A surface that mixes exposed aromatic rings with many acidic side chains poses a double problem. A binder has to cover the greasy parts, yet any carboxylate it buries along the way loses water and needs a new polar partner. The SecY-interacting protein Syd presents such a surface, and here a series of nanobody variants was ranked against it. None was made or assayed, so every structure and outcome below is a prediction.

The Syd sequence: MEIKKELERYFKELMNVWETKYGTYPKVPWDAEMDPLLYLSNPDEEGYVYWKPVEKNKIDNFIEIQKELSMNIHDAIKEYFNSYWFLDIQGFYGIRLVTLEPVEPNKSIVEFIRIMKRYEESQGREFRYIQIGFVSPEDMALIFDNETGQILIENFETEEKEFFANSLVELINNLTVEQR

The starting nanobody: DVQLVESGGGLVQAGGSLRLSCAASGFTLLRYYMYWGRQAPGKGREWVSGIARYDGGTAYASSVKGRFTISRDNAKNTLYLQMNNLKPEDTALYYCAKNPGGYSSWILDEPDVYWGQGTQVTVSS

Modelled complex:
Amino acid sequence: MEIKKELERYFKELMNVWETKYGTYPKVPWDAEMDPLLYLSNPDEEGYVYWKPVEKNKIDNFIEIQKELSMNIHDAIKEYFNSYWFLDIQGFYGIRLVTLEPVEPNKSIVEFIRIMKRYEESQGREFRYIQIGFVSPEDMALIFDNETGQILIENFETEEKEFFANSLVELINNLTVEQR
Amino acid sequence: DVQLVESGGGLVQAGGSLRLSCAASGFTLLRYYMYWGRQAPGKGREWVSGIARYDGGTAYASSVKGRFTISRDNAKNTLYLQMNNLKPEDTALYYCAKNPGGYSSWILDEPDVYWGQGTQVTVSS
């Protein structure tokens, strides 16, 4: 549960920063097709809605997708998608801004993985890397190596990969809401 | 070499329709959040519509919802914007973009965002 613990820490920091600076919960653009589980308000006149993360009590089972893919899904990915429902993790990792894949109630992680696998196979490649976000300002894909558990960044033009973090837990542990 | 090429703009009367295209090369559209934005003369860029990576979830500005439809053809690596029931206030230069922020971030005016040159849409009354 190291990933769940680190997500809890990040969300507490997020809530504290927003309360201190604005006296409110975090806000995002309203999406009428989003399951309102995470929303705390109706959209304001500018089209924003307040939200907070919700602890996930239902555990998604990866047994079926692992059989379908003929591969194991790394425990870090299973924990990440089974910890909370949430909209944004956008934080600083050193001087870089990292955005991680949200876990939305109306979206299927199984379908997301299936689509990624189909894409890699269409390119003549084995499915190995799970795209989990991106890094700014370099505009690089943030990918999870399902075999090693390491985090890499991938250049959009060359598709060259470079090491970014030792693990998903380390990545989340070092995310801060404000740049230090 | 990353390139976004918009086409399909033109002059149309109010109530009419246009379909915009954005041909992408140098990267795969499916892997990224993609947007349409527009810029009317003398105004800043306005976000119009977006489509999420892989699962294709869509979002629209309130001013165009119900009239515009964003879509993607992954085999052609091409983004579309179907614009129906056009109004004079839709007159603008329309751009497609690959945004480095997440889909909850509608940042359209950043140096590292890849934009096409745009296609002009003019709606006469």
């Amino acid at each position: 549960m190291e990933i769940k613990k680190e997500l809890e820490r990040y969300f507490k920091e997020l809530m504290n920063v927003w309360e201190t600076k604005y006296g409110t919960y975090p806000k995002v653009p309203w999406d009428a097709e989003m399951d309102p589980l995470l929303y705390l308000s109706n959209p304001d006149e500018e089209g924003y809605v307040y939200w907070k993360p919700v602890e996930k009590n239902k555990i998604d089972n990866f047994i079926e997708i692992q059989k379908e893919l003929s591969m194991n899904i790394h425990d870090a990915i299973k924990e990440y998608f089974n910890s909370y429902w949430f909209l944004d993790i956008q934080g600083f990792y050193g001087i870089r801004l990292v955005t991680l894949e949200p876990v939305e109630p109306n979206k299927s992680i199984v379908e997301f993985i299936r689509i990624m696998k189909r894409y890699e196979e269409s390119q003549g490649r084995e499915f190995r890397y799970i795209q989990i976000g991106f890094v700014s300002p370099e505009d690089m894909a943030l990918i999870f190596d399902n075999e090693t558990g390491q985090i890499l960044i991938e250049n959009f033009e060359t598709e060259e990969k470079e090491f970014f973090a030792n693990s998903l837990v380390e990545l989340i542990n070092n995310l801060t809401v404000e740049q230090r | 070499d990353v390139q976004l090429v918009e086409s399909g703009g033109g002059l149309v009367q109010a109530g009419g329709s246009l379909r915009l295209s954005c041909a992408a090369s140098g990267f795969t559209l499916l892997r990224y959040y993609m947007y349409w934005g527009r810029q009317a003369p003398g105004k800043g860029r306005e976000w119009v519509s977006g489509i999420a990576r892989y699962d294709g979830g869509t979002a629209y500005a309130s001013s165009v919802k119900g009239r515009f439809t964003i879509s993607r053809d992954n085999a052609k690596n091409t983004l579309y914007l179907q614009m129906n029931n056009l109004k004079p206030e839709d007159t603008a230069l329309y751009y497609c973009a690959k945004n480095p922020g997440g889909y909850s971030s509608w940042i359209l005016d950043e140096p590292d965002v890849y934009w096409g040159q745009g296609t002009q849409v003019t709606v006469s009354s």

Numbering is sequential along each chain and follows no antibody scheme. Each step mutated the template, meaning the best design so far.

Step 1 made G101N and S104R in the binder's CDR3 loop. The starting design could not be placed reliably on Syd, so its contacts were unknown. The pair ranked lower. Its placement was also uncertain, leaving no structural explanation.

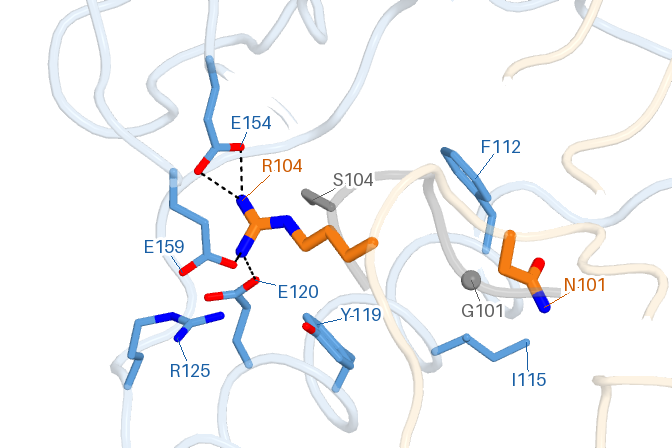
G101N and S104R near Syd's F112, Y119 and E154, with the old binder overlaid on the new pose, old side chains in gray, new ones in orange and target residues in blue. The close-ups each come from a single predicted structure, whose polar contacts are dashed; some don't hold up in repeat predictions, and the text doesn't count them.

Step 2 tried Y103L, exchanging a CDR3 tyrosine with unknown partners for a smaller, aliphatic side chain. It came out behind in the prediction, again without a trustworthy pose to interpret.

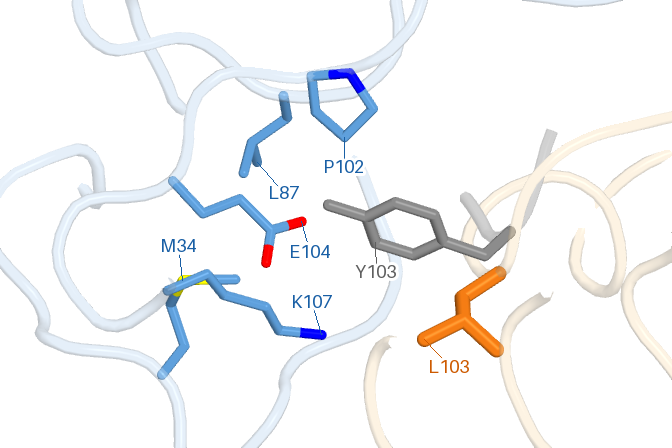
Y103L with Syd's L87, P102 and E104.

Step 3 applied the same exchange to CDR2, as Y54L. This variant was predicted to bind worse. With neither version settled on Syd, the cause stayed open, and the starting design remained the template.

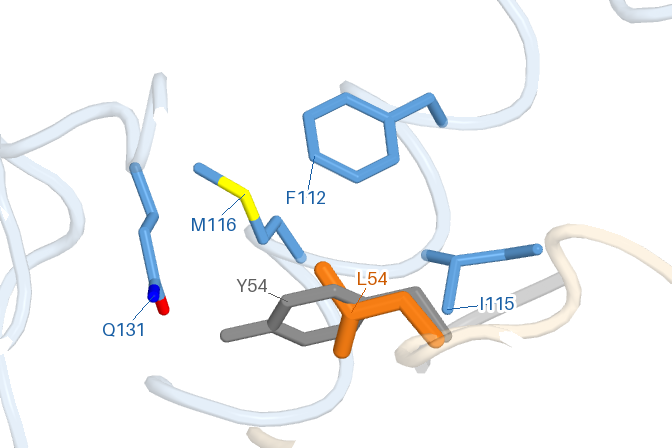
Y54L beside Syd's F112, I115, M116 and Q131.

Step 4 combined A52R in CDR2 with D112Y in CDR3, two positions with no assignable contacts yet. The variant ranked higher and became the template. It also had a credible pose, in which binder R52 formed a salt bridge with Syd's E104 and binder Y112 lay against Syd's L97, S136 and P137. Adding a positive charge and trading a carboxylate for a ring plausibly suited this acidic, partly nonpolar surface, though neither mutation can take the credit alone.

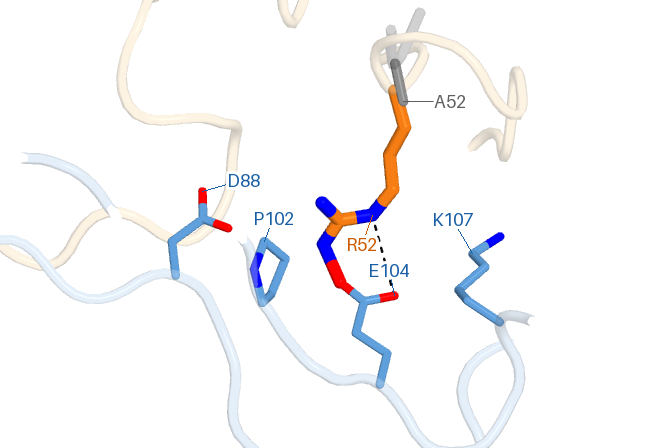
A52R among Syd's D88, P102, E104 and K107.

Step 5 paired W106M with Y112H. The tryptophan had no consistent partner, while the tyrosine covered Syd's L97, S136 and P137. The combination was predicted to be harmless but no real gain, so the template stayed. The methionine grazed Syd's P29 and the histidine kept only S136, suggesting that the tyrosine's wider coverage was not essential here.

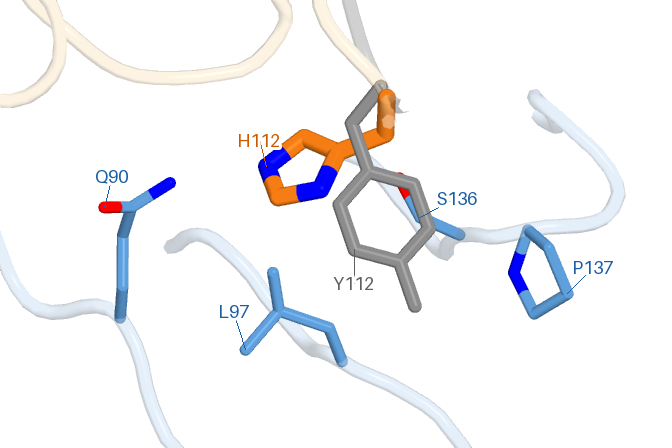
Y112H next to Syd's L97, S136 and P137.

Step 6 introduced R31Q in CDR1 and G102K in CDR3. The arginine had rested on Syd's Y119 and F156, hydrogen-bonded to Q131 and formed a salt bridge with E154, while sitting near the target's positive R125. The glycine had just brushed Syd's D88. The variant ranked far lower and had no dependable pose. Lost arginine contacts or a lysine crowded into a glycine's space could each have contributed.

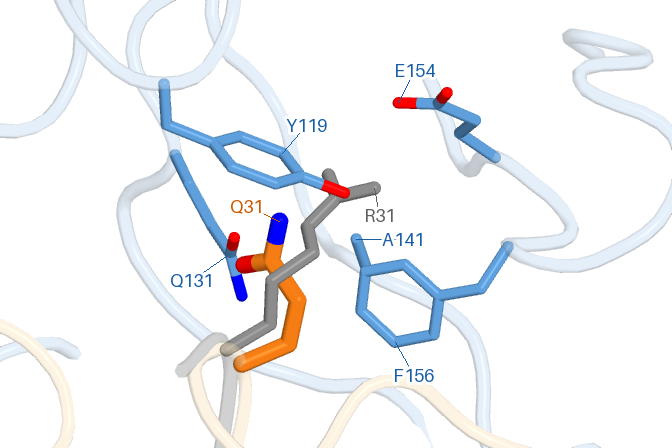
R31Q overlaid on the earlier pose, with Syd's Y119, Q131, E154 and F156.

Step 7 reversed the charge of that same arginine with R31E alone. It came out ahead in the prediction and was carried forward. The glutamate kept contact with Syd's F156, although it gave up the salt bridge and sat near the acidic E120. Syd's Q131 now hydrogen-bonded to binder R53 and lost its packing against binder Y54. Freeing Q131 for a new partner, or relieving repulsion from Syd's R125, may have outweighed the costs.

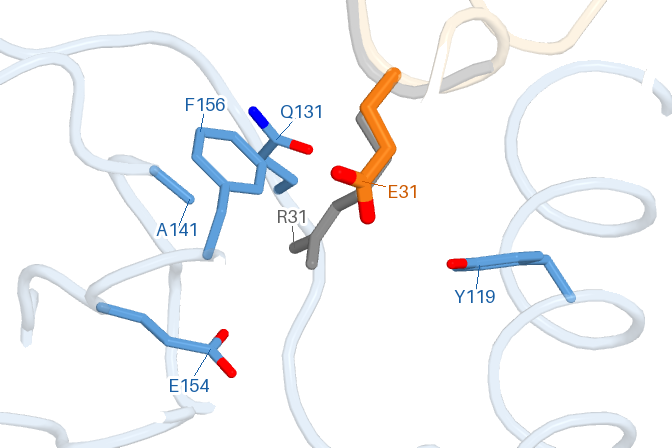
R31E with Syd's Y119, Q131, E154 and F156.

Step 8 made Y32M in CDR1, where the tyrosine lay against Syd's F134, D139 and F156 and hydrogen-bonded to D139. The result was far inferior by the score. Methionine still reached both phenylalanines but lost the aspartate. Binder R53 also let go of Syd's F112 and Q131, while binder D1 gained a backbone hydrogen bond to Syd's E157. Tyrosine probably fitted because it offered both a ring for the aromatic patch and a hydroxyl for the adjoining carboxylate.

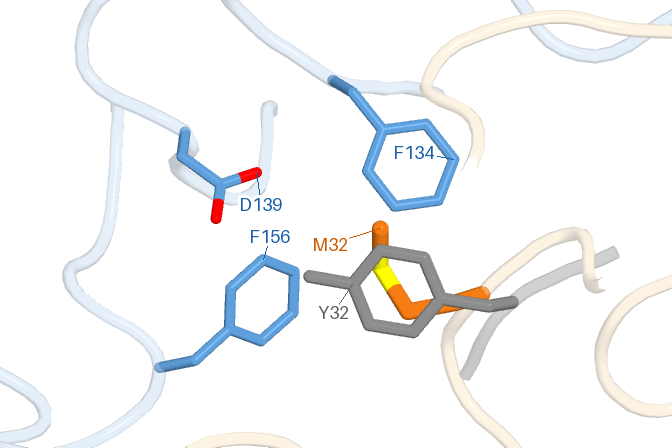
Y32M against Syd's F134, D139 and F156.

Step 9 tested W106L, at a tryptophan that by now lightly touched Syd's P29 and Y48. It was predicted to be very harmful. Leucine settled against Y48, and binder S104 lost a backbone hydrogen bond to Syd's D88. The branched side chain may have altered the loop's shape, since methionine had been tolerated in step 5, but the contacts hardly explain so large a drop.

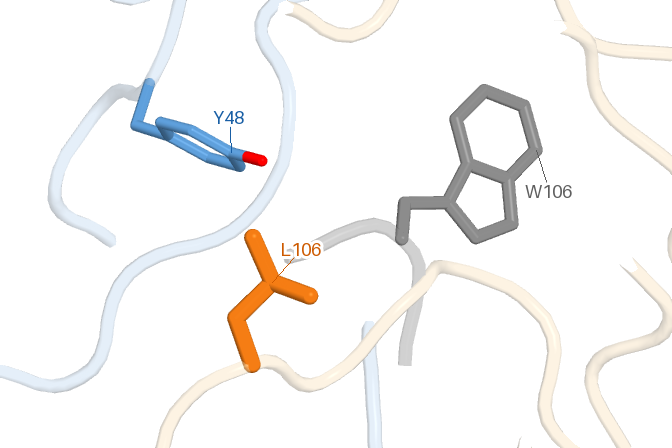
W106L near Syd's Y48, with the old binder overlaid on the new pose.

Step 10 joined E31M to P100V. The glutamate had touched Syd's F156 near E120, and the CDR3 proline had skimmed Syd's T99, F134, S136 and D139. This variant was predicted to bind much worse and could not be placed with confidence. The two mutations' effects could not be separated.

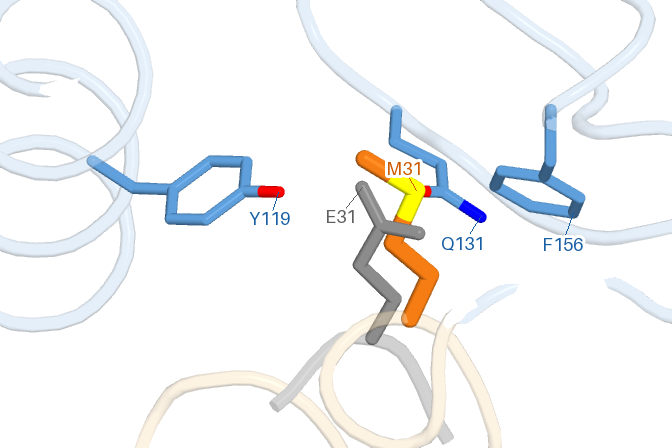
E31M beside Syd's Y119, Q131 and F156.

Step 11 replaced that loosely engaged proline through P100W. The mutation was predicted to be helpful and entered the template. Tryptophan pressed against Syd's F134, S136 and D139, made backbone and side-chain hydrogen bonds with S136, and bonded to the backbone of P137. Elsewhere, binder L30 and D55 gained packing with Syd's I115 and E111, and binder G101 gained a backbone hydrogen bond to Syd's Q90. A large ring with a polar NH probably filled underused space, outweighing losses such as the salt bridge from binder K65 to Syd's E33.

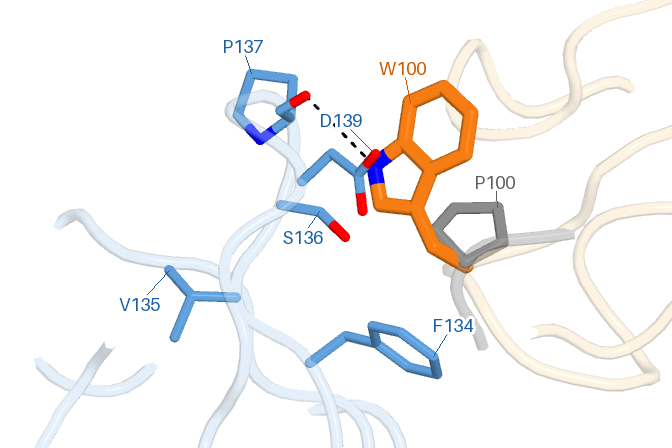
P100W with Syd's F134, S136, P137 and D139.

Step 12 put arginine back with E31R, replacing a glutamate that now lay on Syd's Y119 and F156, still near E120. The variant came out far behind. Arginine regained its bonds to Syd's E154 and Q131, and some other contacts appeared, but binder R53 lost its hydrogen bond to Q131, binder Y33 lost its bond to Syd's E101, and binder L30 left Syd's I115. An attractive salt bridge apparently came at the expense of its neighbors.

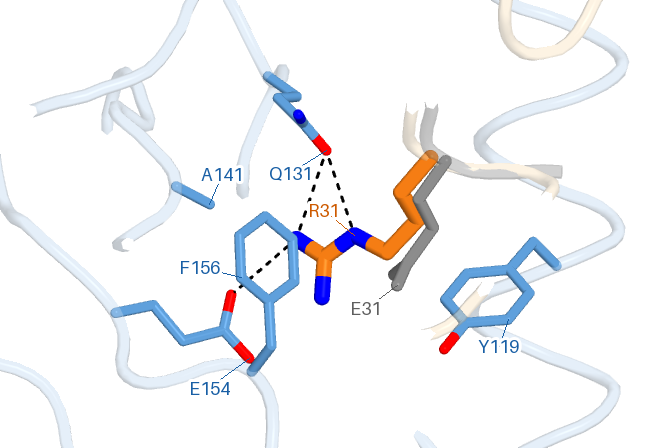
E31R among Syd's Y119, Q131, E154 and F156.

Step 13 made E31R and Y32M together, changing the residues that spanned Syd's Y119, F134, D139 and F156. It ranked far lower. Arginine again engaged Syd's Q131 and E154, methionine lacked the bond to D139, and binder R53 again lost Q131. Binder D55 also lost its salt bridge to Syd's K107. New packing by binder F27 and Y54 seemingly could not compensate.

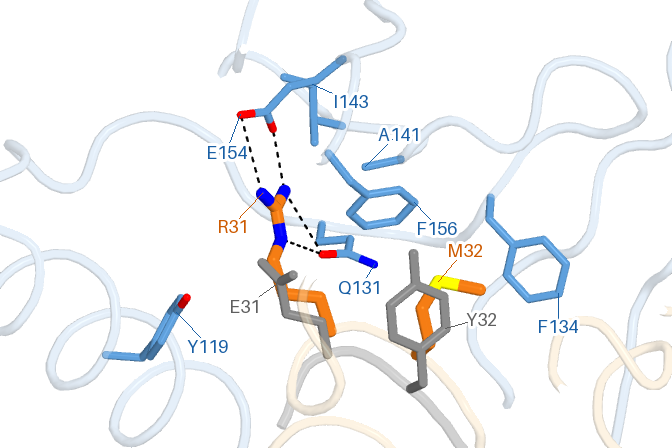
E31R and Y32M with Syd's Y119, Q131, F134, E154 and F156.

Step 14 coupled E31R with E110D in CDR3. The first glutamate rested on Syd's Y119 and F156, and the second only just reached Q90. The pair was far inferior by the score, with no reliable pose. Arginine had already been costly alone, so this said little about the aspartate.

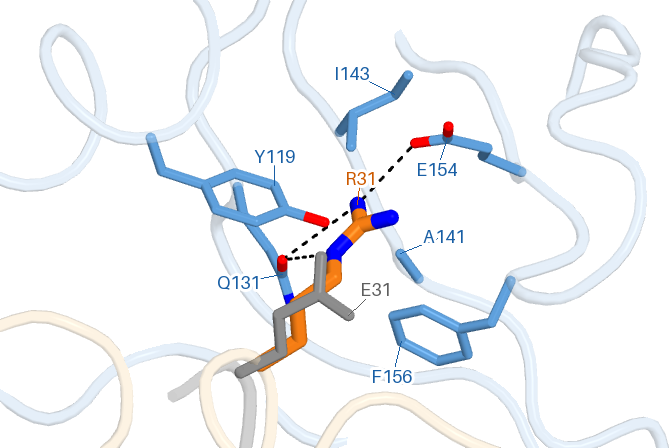
E31R near Syd's Y119, Q131, I143, E154 and F156.

Step 15 isolated E110D, keeping the charge beside Syd's Q90 while shortening the side chain by one carbon. It was predicted to bind much worse, and its placement became uncertain. The glutamate's faint contact does not explain this, though its length might have mattered to the shape of CDR3.

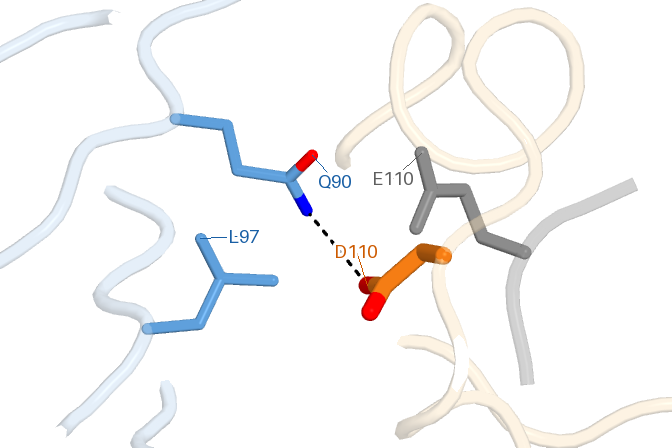
E110D beside Syd's Q90 and L97.

Step 16 tried Y32M alone on the template carrying W100, where the tyrosine still touched Syd's F134 and F156 and bonded to D139. The mutation was predicted to be very harmful, leaving no convincing pose. The binder's tryptophan shared that patch but apparently could not stand in for the tyrosine.

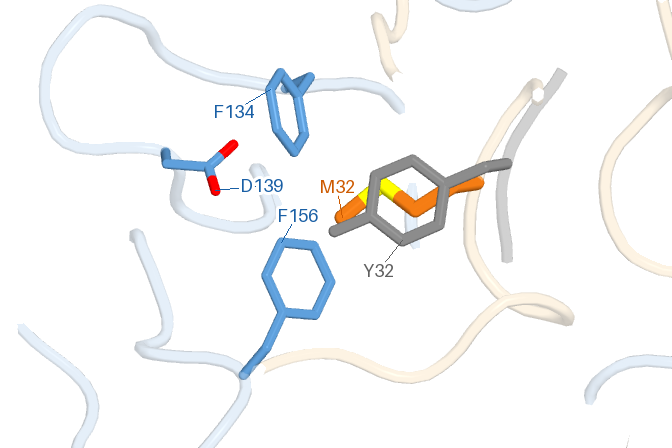
Y32M with Syd's F134, D139 and F156.

Step 17 made D55P in CDR2, where the aspartate formed a salt bridge with Syd's K107 and lay against E111. The variant fell far behind in the prediction and could not be positioned reliably. Proline removes both the charge and a backbone NH while restricting the loop, and any of these could have mattered.

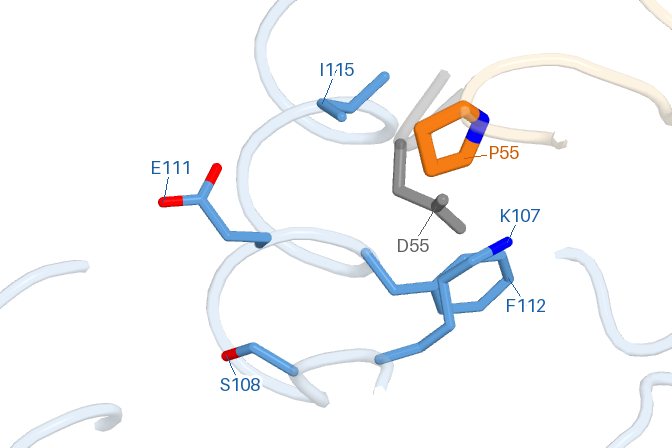
D55P near Syd's K107, S108, E111 and F112.

The best design was therefore the one from step 11, carrying R31E, A52R, P100W and D112Y. It ranked far higher than the start and had a confidently predicted interface.

Its sequence: DVQLVESGGGLVQAGGSLRLSCAASGFTLLEYYMYWGRQAPGKGREWVSGIRRYDGGTAYASSVKGRFTISRDNAKNTLYLQMNNLKPEDTALYYCAKNWGGYSSWILDEPYVYWGQGTQVTVSS

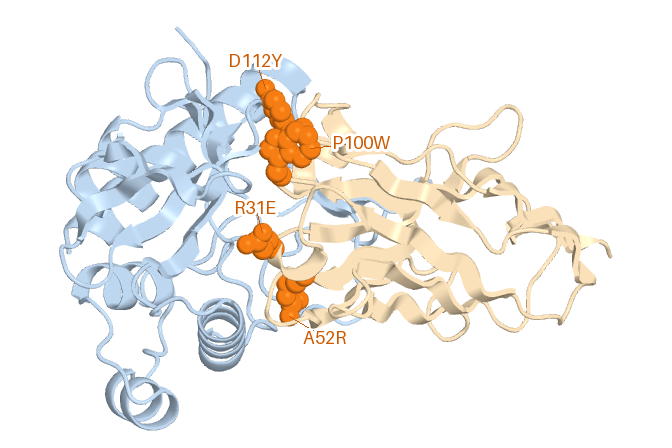
The whole final complex, with Syd in pale blue, the nanobody in pale orange and side chains that differ from the start as orange spheres.

Overall, the predictions favored aromatic side chains that can also hydrogen-bond. The clearest cases were binder Y32 and W100, which together covered Syd's F134 and F156 while bonding to D139, S136 and P137. Binder Y54 lay on the helix bearing Syd's F112, I115 and M116, and binder Y103 met Syd's L87, P102 and E104. Leucine ranked lower at both positions, though only the starting design was tested. Binder Y112 covered Syd's L97 and P137, with weaker evidence that tyrosine was required.

Around those rings, the favored design matched charges locally, pairing binder R52, R53 and K98 with Syd's E104, E101 and D139, and binder D55 with Syd's K107. Of these, R53 and K98 were never varied. Positive charge was not welcome everywhere on this acidic target: binder position 31 did better with glutamate than arginine, possibly because that left Syd's Q131 to binder R53. The predictions also argued against methionine at binder position 32, proline at 55, leucine at 106 and aspartate at 110, even though the last two positions made little direct contact with Syd.